Recognition of the Bacterial Toxin RelE by an Antibody Fv

RelE is the toxin half of a bacterial toxin-antitoxin pair. The site considered here poses a mixed problem. A greasy strand bearing Ile81, Trp82 and Phe83 lies beside a helix presenting Ile8, Gln11, Ala12 and Lys15. Around them are basic Arg2, Lys70 and Lys92, and a loop ending in acidic Asp98, Asp103 and Glu104. A binder must cover the greasy surface while satisfying the charges and the exposed backbone.

Target, RelE: MRIVNRQITDQAKRKYTDCKKSINCWITECEKVIWNTTQDIKNKYRTASFLHNNIVIFNIKGNTYRLVIKVAYKNKTVYIIWFGTHEDYQKKDWEKADKGATDE

The binder was an antibody Fv, a paired heavy and light variable domain, each numbered sequentially along its own chain.

Starting binder, heavy then light chain: VH: EVQLQQSGPGLVKPSQTLSLTCAISGDSLSKLFRYWNWIRQSPSRGLEWLGRTYRNFGWINDYAVSVKSRITINPDTSKNQFSLQLNSVTPEDTAVYYCARDRFSISSDPLSYTLGVWGQGTMVTVSS VL: QAVVTQPASVSGSPGQSITISCTGTSSDVRGFDYVSWYQQHPGKAPKLIIYENSKRPSGISYRFSGSKSGNTASLTISGLQAEDEANYYCSSFFDYHSFGGGTKVTVL

A model of the two together, with the target as the first chain:
């Protein structure tokens, strides 16, 4: 898969030095493969969560961190949209975070 | 409705710092999936993306390679504004400067990475 | 950096259709998956008219249509009107926004 917004994970590796190896592993694996369906991701990442609109949530370094992406399967592209601790992830309302997204 | 209102001086002397501000109404600077851009336009270069700032676990800045040594984009959450500073300007930095918002939508109808909201533009002349 | 190219000018008569091409010319054409088009009248900010290759924002006339095939995107303006005389820019995003050089549309 092609990865967009890598700056999010690059800065996360600098802020959370204990997740650097786990993030690099995820990036290397993501760039190495092509995902055509959600099942392709589930086969490799059994603990991943799947939301509406092709949003996938990965556990990074066990349950310590969350990586949130959007997958464009047709374009073989992953958009990194958020990284943070499990605690910060739980505080966010992901449905409301997209509200007001439509242009006016 | 979302509106972007620009302010700042239109004349800057060579070697000085260009400084502009973009005020946001109808949206919040600190919300996820909003990207706050500076873009400039000149007859010789056309439209040129300069950089962006956005919120994640903290503030993230992405700058165009052509200006990365001279540019700073600062969010101000208390004023709901973001600024552009461009150091060591030359006459080649003469342009109309725009702020613009793009969004990464997680909905089924995304306007992701599209500059749907623009400021009014600020003509900046770099002249002695 | 991805390079995006457009013709410098296109002209047409009122009521005709015109098409503006936009071509990704870098070795990494993957940055050309989603193309946007902007209309700019003199003295005004650019206005988004097409996004995701072919979608129209609310309030944009159906006379504007977009398409993409491979590394070439097209904007078609049908039923050409005097108000369509403007500069038109294509854009793509891959970690940064790339703009075409712009196309001046003249209505004869």
């Amino acid at each position: 898969m092609r990865i967009v917004n890598r700056q999010i994970t690059d800065q996360a590796k600098r802020k959370y030095t204990d997740c650097k190896k786990s993030i690099n592993c995820w990036i290397t694996e993501c760039e190495k493969v092509i995902w055509n369906t959600t099942q392709d991701i589930k086969n490799k990442y059994r603990t991943a969560s799947f939301l509406h609109n092709n949003i996938v949530i990965f556990n990074i370094k066990g349950n310590t961190y969350r990586l949130v992406i959007k997958v464009a399967y047709k374009n073989k592209t992953v958009y990194i949209i958020w990284f943070g601790t499990h605690e910060d992830y739980q505080k966010k309302d992901w449905e409301k975070a997209d509200k007001g997204a439509t242009d006016e | 409705e979302v509106q972007l209102q620009q302010s700042g001086p239109g004349l800057v002397k060579p070697s000085q710092t260009l400084s502009l501000t973009c005020a946001i109404s109808g949206d919040s600077l600190s919300k996820l999936f909003r990207y706050w851009n500076w873009i400039r336009q000149s007859p010789s270069r056309g439209l040129e993306w300069l950089g962006r700032t956005y919120r994640n676990f903290g503030w993230i800045n992405d700058y165009a390679v052509s200006v990365k040594s001279r540019i700073t984009i600062n969010p101000d959450t208390s004023k709901n504004q973001f600024s552009l500073q461009l150091n060591s300007v030359t006459p080649e930095d003469t342009a109309v400067y725009y702020c613009a918002r793009d969004r990464f939508s997680i909905s089924s109808d995304p306007l992701s990475y599209t500059l749907g909201v623009w400021g009014q533009g600020t003509m900046v002349t770099v002249s002695s | 950096q991805a390079v995006v190219t457009q013709p410098a000018s296109v002209s047409g008569s009122p009521g005709q259709s015109i098409t503006i091409s936009c071509t990704g010319t870098s070795s990494d054409v993957r940055g050309f998956d989603y193309v946007s088009w902007y209309q700019q009248h003199p003295g005004k900010a650019p206005k988004l008219i097409i996004y995701e290759n072919s979608k129209r924002p609310s309030g944009i006339s159906y006379r504007f249509s977009g398409s993409k095939s491979g590394n070439t995107a097209s904007l078609t303006i049908s039923g050409l009107q005097a108000e369509d005389e403007a500069n038109y820019y294509c854009s793509s995003f891959f970690d940064y926004h790339s703009f075409g050089g712009g196309t001046k549309v003249t209505v004869l």

Nothing here was measured in a laboratory; the structures were computed, and each effect was judged from a model's confidence in the predicted interface. At the start, the heavy chain supplied most of the contacts, while light-chain Arg30, Asp33, Phe94 and Asp95 met the target around Arg2 and Asn5.

The first design carried one replacement in the third heavy-chain loop (H3), glycine 116 to aspartate. The aspartate form of the binder was predicted to grip the target less tightly, so the starting parent stayed. Neither residue made a steady contact with the target. Elsewhere, heavy Leu32 lost its packing on target Trp82, and heavy Arg52 its hydrogen bond to target Asn5. A new negative charge may sit poorly near the target's acidic tail, though the contacts do not prove it.

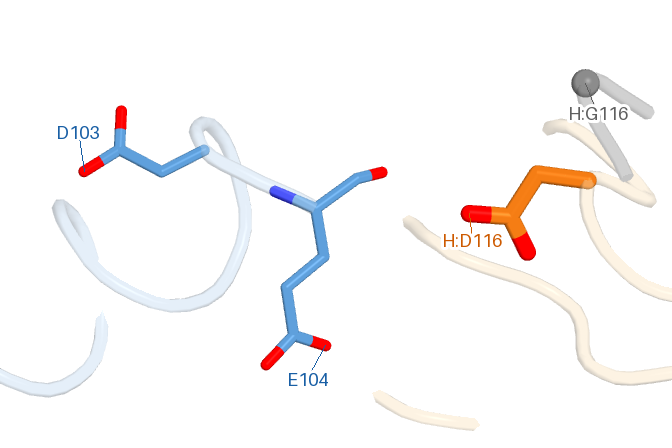
Heavy glycine 116 to aspartate near target Asp103 and Glu104, with the old side chain gray, the new one orange and the target blue. These views use one predicted model apiece and draw its polar contacts as dashes; the text follows the consensus of the predictions, so the two can differ.

The next design combined heavy phenylalanine 57 to isoleucine, in the second loop (H2), with heavy proline 110 to asparagine, in H3. Introducing the pair was predicted to increase the binder's affinity for the target, and this design became the parent. Phe57 had packed on target Gln11, Ala12 and Lys15; Ile57 kept the last two and added Tyr16 and Phe83. Position 110 went from a glancing touch on Lys70 to no steady contact. The compact, greasy isoleucine probably suited this patch, but the pair was not separated.

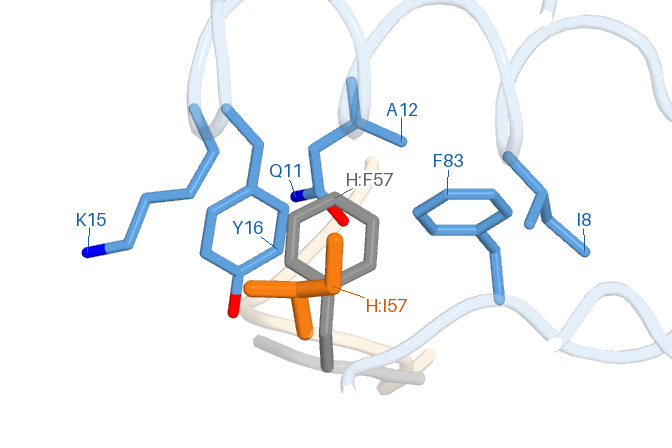
Heavy phenylalanine 57 to isoleucine beside target Ile8, Gln11, Ala12, Lys15, Tyr16 and Phe83.

Next came heavy aspartate 109 to proline, in H3, with light tyrosine 34 to phenylalanine, in the first light-chain loop. Relative to the parent, the pair seemed to leave predicted complex formation about unaffected, and the parent was kept. Pro109 only grazed target Asn53 and Lys70. Phe34 packed more firmly on target Asn75 and Tyr79 than Tyr34 had, but light Asp33 lost its packing on Asn75, which may have offset the gain.

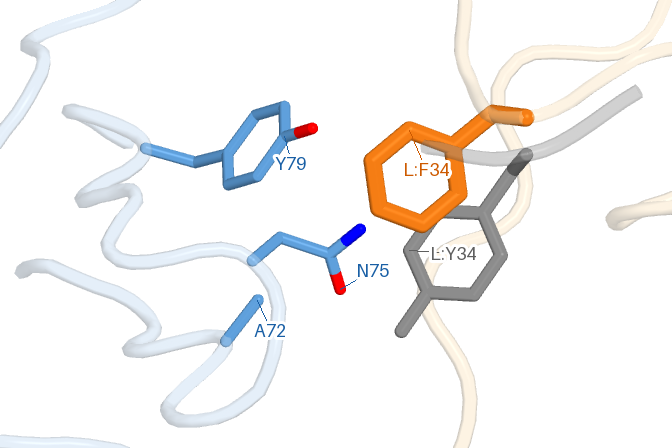
Light tyrosine 34 to phenylalanine near target Ala72, Asn75 and Tyr79.

The following design paired heavy arginine 52 to tryptophan, in H2, with heavy leucine 111 to phenylalanine, in H3. Its predicted grip on the target was looser than before, and the parent remained. Arg52 had hydrogen-bonded to target Asn5, which Trp52 merely grazed. Phe111 gained packing on Lys70, Val71, Ala72 and Tyr79. The lost polar contact perhaps outweighed the added greasy one, although the two replacements were never tried apart.

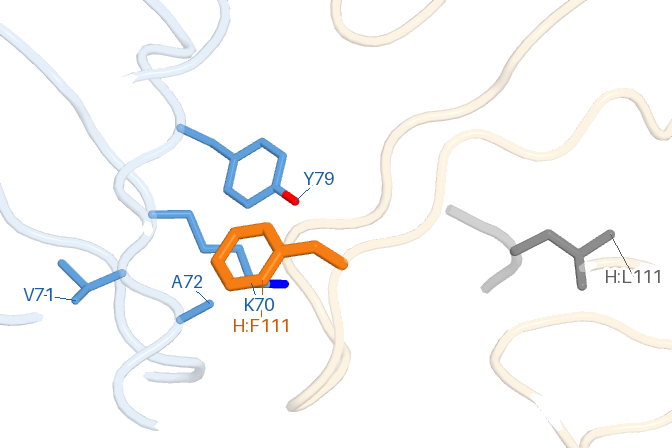
Heavy leucine 111 to phenylalanine against target Lys70, Val71, Ala72 and Tyr79.

Another design changed heavy arginine 55 to tyrosine, in H2, and heavy phenylalanine 104 to isoleucine, in H3. This form of the binder was predicted to grip the target more tightly, and it became the new parent. Residue 55 made no steady contact either way. Phe104 had packed on target Ile55, Lys70 and Ile81, whereas Ile104 packed on Ala101. Heavy Ile57 also gained a backbone hydrogen bond to Lys15. The smaller side chain may have suited small Ala101, but the credit cannot be divided.

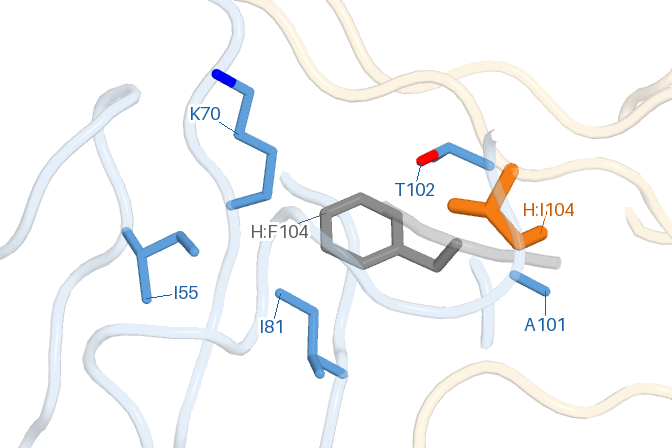
Heavy phenylalanine 104 to isoleucine, with target Ile55, Lys70, Ile81, Ala101 and Thr102.

Position 57 was then revisited, with heavy isoleucine 57 to phenylalanine alongside heavy tyrosine 113 to aspartate, in H3. Introducing both was predicted to decrease the binder's affinity for the target by a large margin, and the parent was retained. Ile57 had packed on target Gln11, Ala12, Lys15 and Tyr16; Tyr113 had hydrogen-bonded to Asn5 and packed on Tyr79. The variant gave no reliable binding arrangement, so its contacts cannot be read. Since phenylalanine 57 had been accommodated in the starting binder, the loss of Tyr113's aromatic ring is a plausible contributor, not an isolated cause.

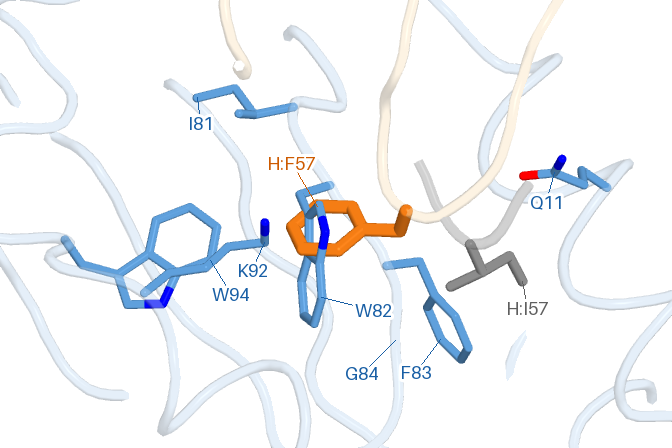
Heavy isoleucine 57 to phenylalanine near target Gln11, Ile81, Trp82, Phe83, Gly84, Lys92 and Trp94.

Two H3 replacements followed, heavy aspartate 109 to valine and heavy tyrosine 113 to glutamate. Relative to the parent, they seemed to disfavor predicted complex formation, and the parent stood. Val109 packed on target Asn53, where Asp109 had only brushed Lys70 and Ala72. Glu113 kept just a faint touch on Asn5 and Tyr79, without the tyrosine's hydrogen bond or packing. A charged chain is probably a poor substitute for an aromatic one against Tyr79, though valine's share is unknown.

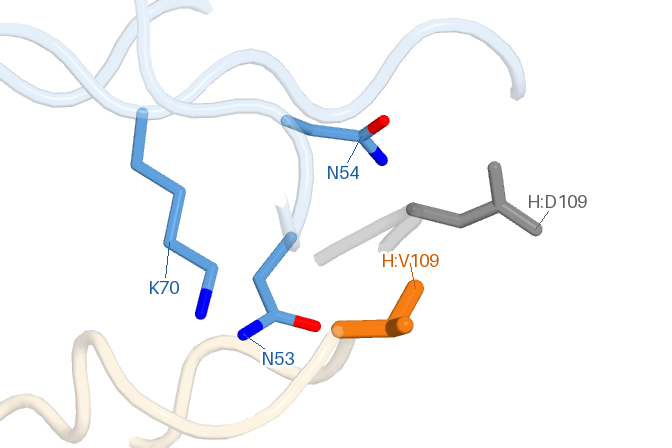
Heavy aspartate 109 to valine near target Asn53, Asn54 and Lys70.

The next design joined heavy asparagine 56 to glutamate, in H2, with light aspartate 95 to leucine, in the third light-chain loop. Its predicted grip on the target was far looser than before, leaving the parent in place. Asn56 had packed on target Trp82 and hydrogen-bonded to the backbone of Phe83, while light Asp95 had hydrogen-bonded to the backbone of Asn5. No dependable pose emerged. Leucine cannot replace Asp95's side-chain hydrogen bond, but how much each change contributed is unresolved.

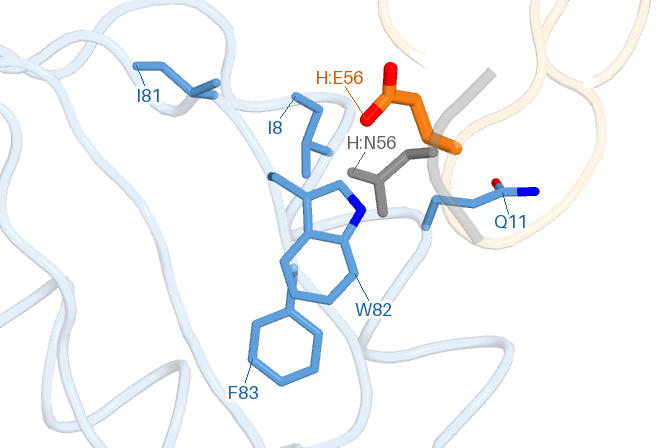
Heavy asparagine 56 to glutamate by target Ile8, Gln11, Ile81, Trp82 and Phe83.

In H3 again, heavy serine 107 to arginine was combined with heavy tyrosine 113 to tryptophan. This form of the binder was predicted to grip the target about as tightly, so the parent was not replaced. The modelled pose shifted. Arg107 formed a salt bridge with target Asp98, but Ser107's backbone hydrogen bond to Lys70 was gone. Trp113 still packed on Tyr79 and also on Asn5, without tyrosine's hydrogen bond. The new charge pairing may have balanced the contacts lost.

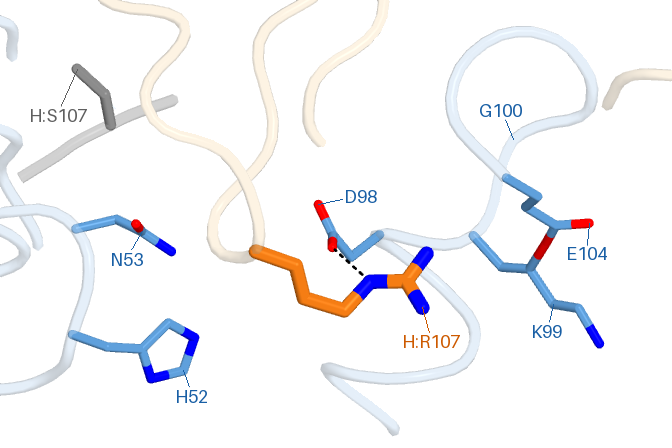
Heavy serine 107 to arginine near target His52, Asn53, Asp98, Lys99, Gly100 and Glu104.

A single H2 replacement came next, heavy asparagine 56 to threonine. Introducing threonine was predicted to decrease the binder's affinity for the target, and the parent was unchanged. Asn56's packing on target Trp82 and its hydrogen bond to the Phe83 backbone disappeared; Thr56 packed on Ile8 instead. Threonine's shorter side chain probably could not make up for that lost polar anchor.

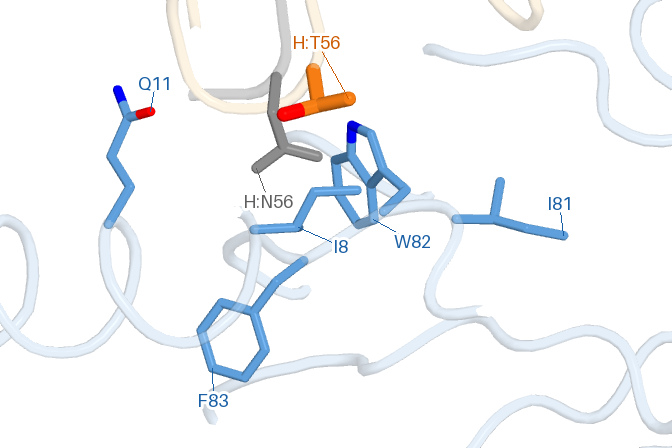
Heavy asparagine 56 to threonine, with target Ile8, Gln11, Ile81, Trp82 and Phe83.

The next pair was heavy arginine 101 to tyrosine, in H3, and light phenylalanine 93 to threonine, in the third light-chain loop. Relative to the parent, it seemed to disfavor predicted complex formation, and the parent was kept. Arg101 had touched target Ala101 only lightly, and light Phe93 had grazed Val4 and Asn5; both replacements lacked steady contacts. Losing a positive charge near the acidic tail may have mattered, but neither change was isolated.

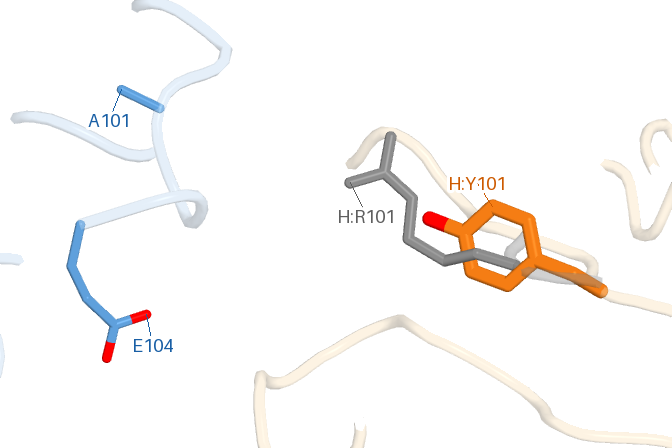
Heavy arginine 101 to tyrosine near target Ala101 and Glu104.

Heavy leucine 32 to threonine, in the first heavy-chain loop (H1), was tried alone. The variant's predicted grip on the target was looser than before, and the parent stayed. Leu32 had packed on target Trp82, Trp94 and Ala97. Thr32 exchanged this for a hydrogen bond to Lys92, probably a poor trade on so greasy a surface.

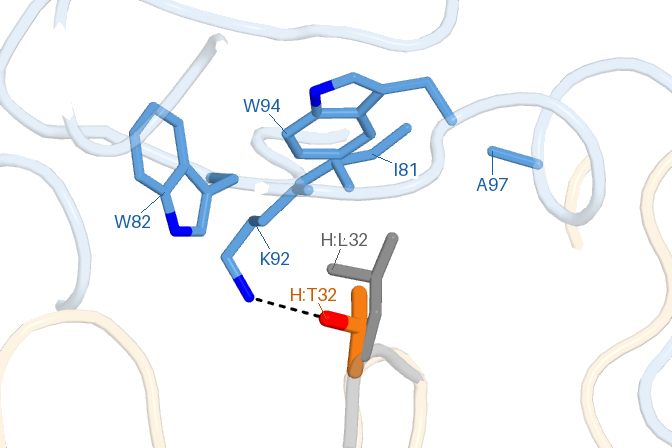
Heavy leucine 32 to threonine among target Ile81, Trp82, Lys92, Trp94 and Ala97.

Then heavy glycine 58 to phenylalanine, in H2, was paired with heavy asparagine 110 to arginine, in H3. This form of the binder was predicted to grip the target far less tightly, and the parent persisted. Phe58 packed on target Gln11 and Lys15 but lost Gly58's backbone hydrogen bond to Gln11. Arg110 packed on Ala72 and Asn75. The pose shifted, and heavy Arg52 lost its hydrogen bond to Asn5. The bulk added at glycine 58 may have forced the shift, though arginine 110 could also have done so.

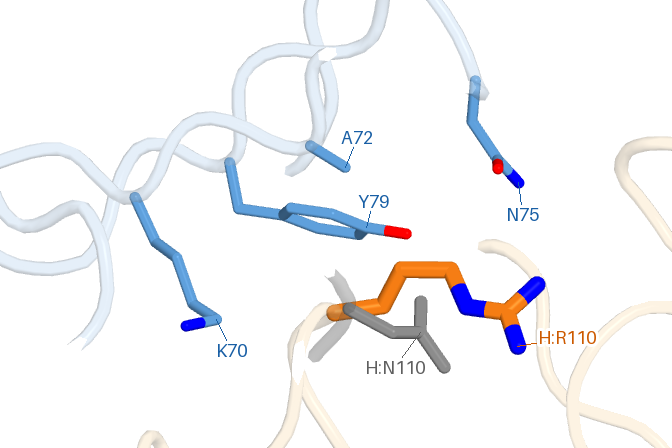
Heavy asparagine 110 to arginine near target Lys70, Ala72, Asn75 and Tyr79.

Another lone H2 replacement was heavy isoleucine 60 to phenylalanine. Introducing phenylalanine was predicted to decrease the binder's affinity for the target greatly, and the parent was retained. Ile60 had packed on target Gln7, Ile8 and Gln11. The model found no trustworthy pose for Phe60, so its contacts are unknown; the larger ring perhaps did not fit there.

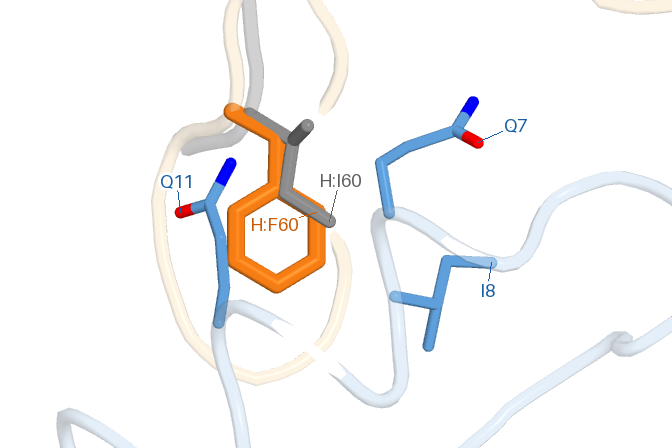
Heavy isoleucine 60 to phenylalanine beside target Gln7, Ile8 and Gln11.

Also in H2, heavy tyrosine 54 to phenylalanine was tested by itself. Relative to the parent, it seemed to favor predicted complex formation, and it became the new parent. Both rings packed on target Ile8. Elsewhere, heavy Asp62 gained a hydrogen bond to Gln7, and heavy Arg103 exchanged a salt bridge with Asp103 for one with Glu104. Phenylalanine, lacking the polar hydroxyl, probably suited greasy Ile8 better.

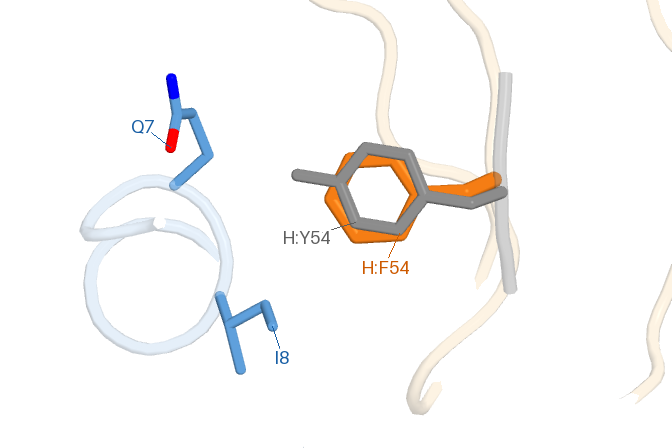
Heavy tyrosine 54 to phenylalanine against target Gln7 and Ile8.

Heavy aspartate 109 to proline, in H3, was now examined alone. The variant's predicted grip on the target was about the same as before, and the parent was kept. Both residues only skimmed target Lys70 and Ala72, with proline also skimming Val71. So slight a contact probably explains the small effect.

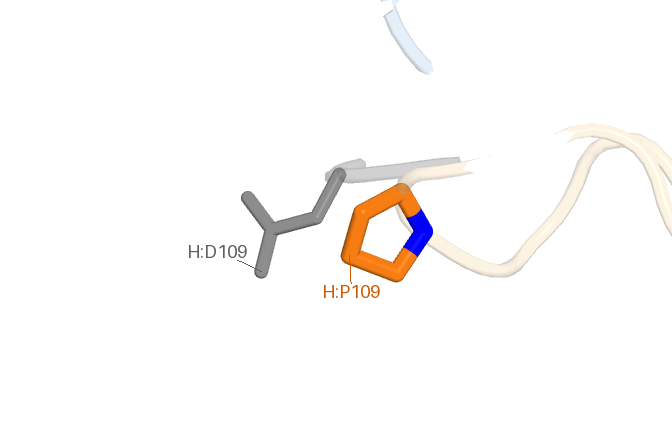
Heavy aspartate 109 to proline, with no target residue close enough to be drawn.

The same proline replacement was then joined by heavy isoleucine 106 to leucine, also in H3. This form of the binder was predicted to grip the target less tightly, and the parent was unchanged. As proline alone had made little difference, leucine 106 was the likelier cause, at least in that pairing. Yet Leu106 still packed on target Asp98, added Ile55 and made backbone hydrogen bonds to Asn53 and Asp98, so its own contacts do not explain the decline.

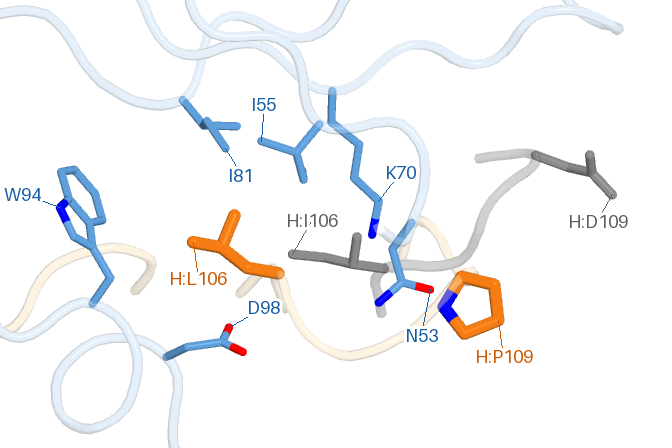
Heavy isoleucine 106 to leucine and aspartate 109 to proline, with target Asn53, Ile55, Lys70, Ile81, Trp94 and Asp98.

The best design overall was therefore the one with heavy Phe54, Tyr55, Ile57, Ile104 and Asn110, predicted to bind far better than the starting binder.

Final binder, heavy then light chain: VH: EVQLQQSGPGLVKPSQTLSLTCAISGDSLSKLFRYWNWIRQSPSRGLEWLGRTFYNIGWINDYAVSVKSRITINPDTSKNQFSLQLNSVTPEDTAVYYCARDRISISSDNLSYTLGVWGQGTMVTVSS VL: QAVVTQPASVSGSPGQSITISCTGTSSDVRGFDYVSWYQQHPGKAPKLIIYENSKRPSGISYRFSGSKSGNTASLTISGLQAEDEANYYCSSFFDYHSFGGGTKVTVL

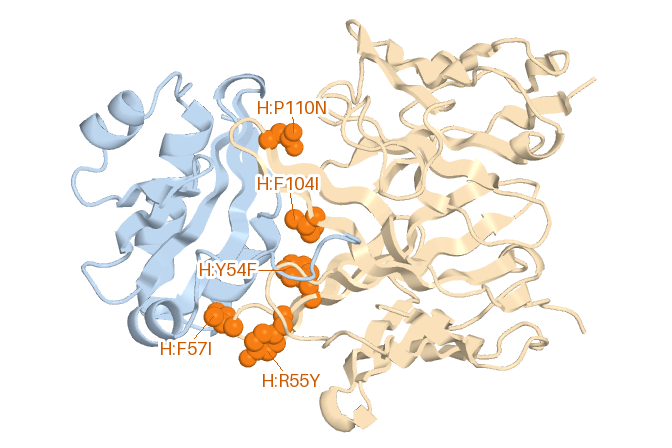
The whole final complex, with the target pale blue, the binder pale orange and the side chains changed from the start shown as orange spheres.

Taken together, the predictions favor a binder led by its heavy chain. Position 32 needs a greasy side chain against Trp82 and Trp94, and threonine was a poor substitute. Position 54 favors phenylalanine over tyrosine on Ile8. Position 56 favors asparagine, whose side chain reaches the Phe83 backbone; threonine fell short. Position 60 favors isoleucine and not phenylalanine. Isoleucine at 57 and 104 came with gains, but always beside a second change.

At position 113 an aromatic residue seems best against Tyr79: tryptophan was tolerated in its pairing, whereas both acidic replacements accompanied losses. Isoleucine looks preferable to leucine at 106, for reasons the contacts leave open. Position 109 barely matters to the prediction when changed to proline. Arginines at 52, 101 and 103 are worth keeping, the first for Asn5 and the others for the acidic tail, though this rests on modelled contacts and paired changes. The same caution applies to light Asp95; light Arg30, Asp33 and Phe94, which meet Arg2, were never varied. What to avoid, on this evidence, is polarity on the greasy strand, extra bulk at position 60 and probably at glycine 58, and the loss of side chains that hydrogen-bond to the target's backbone.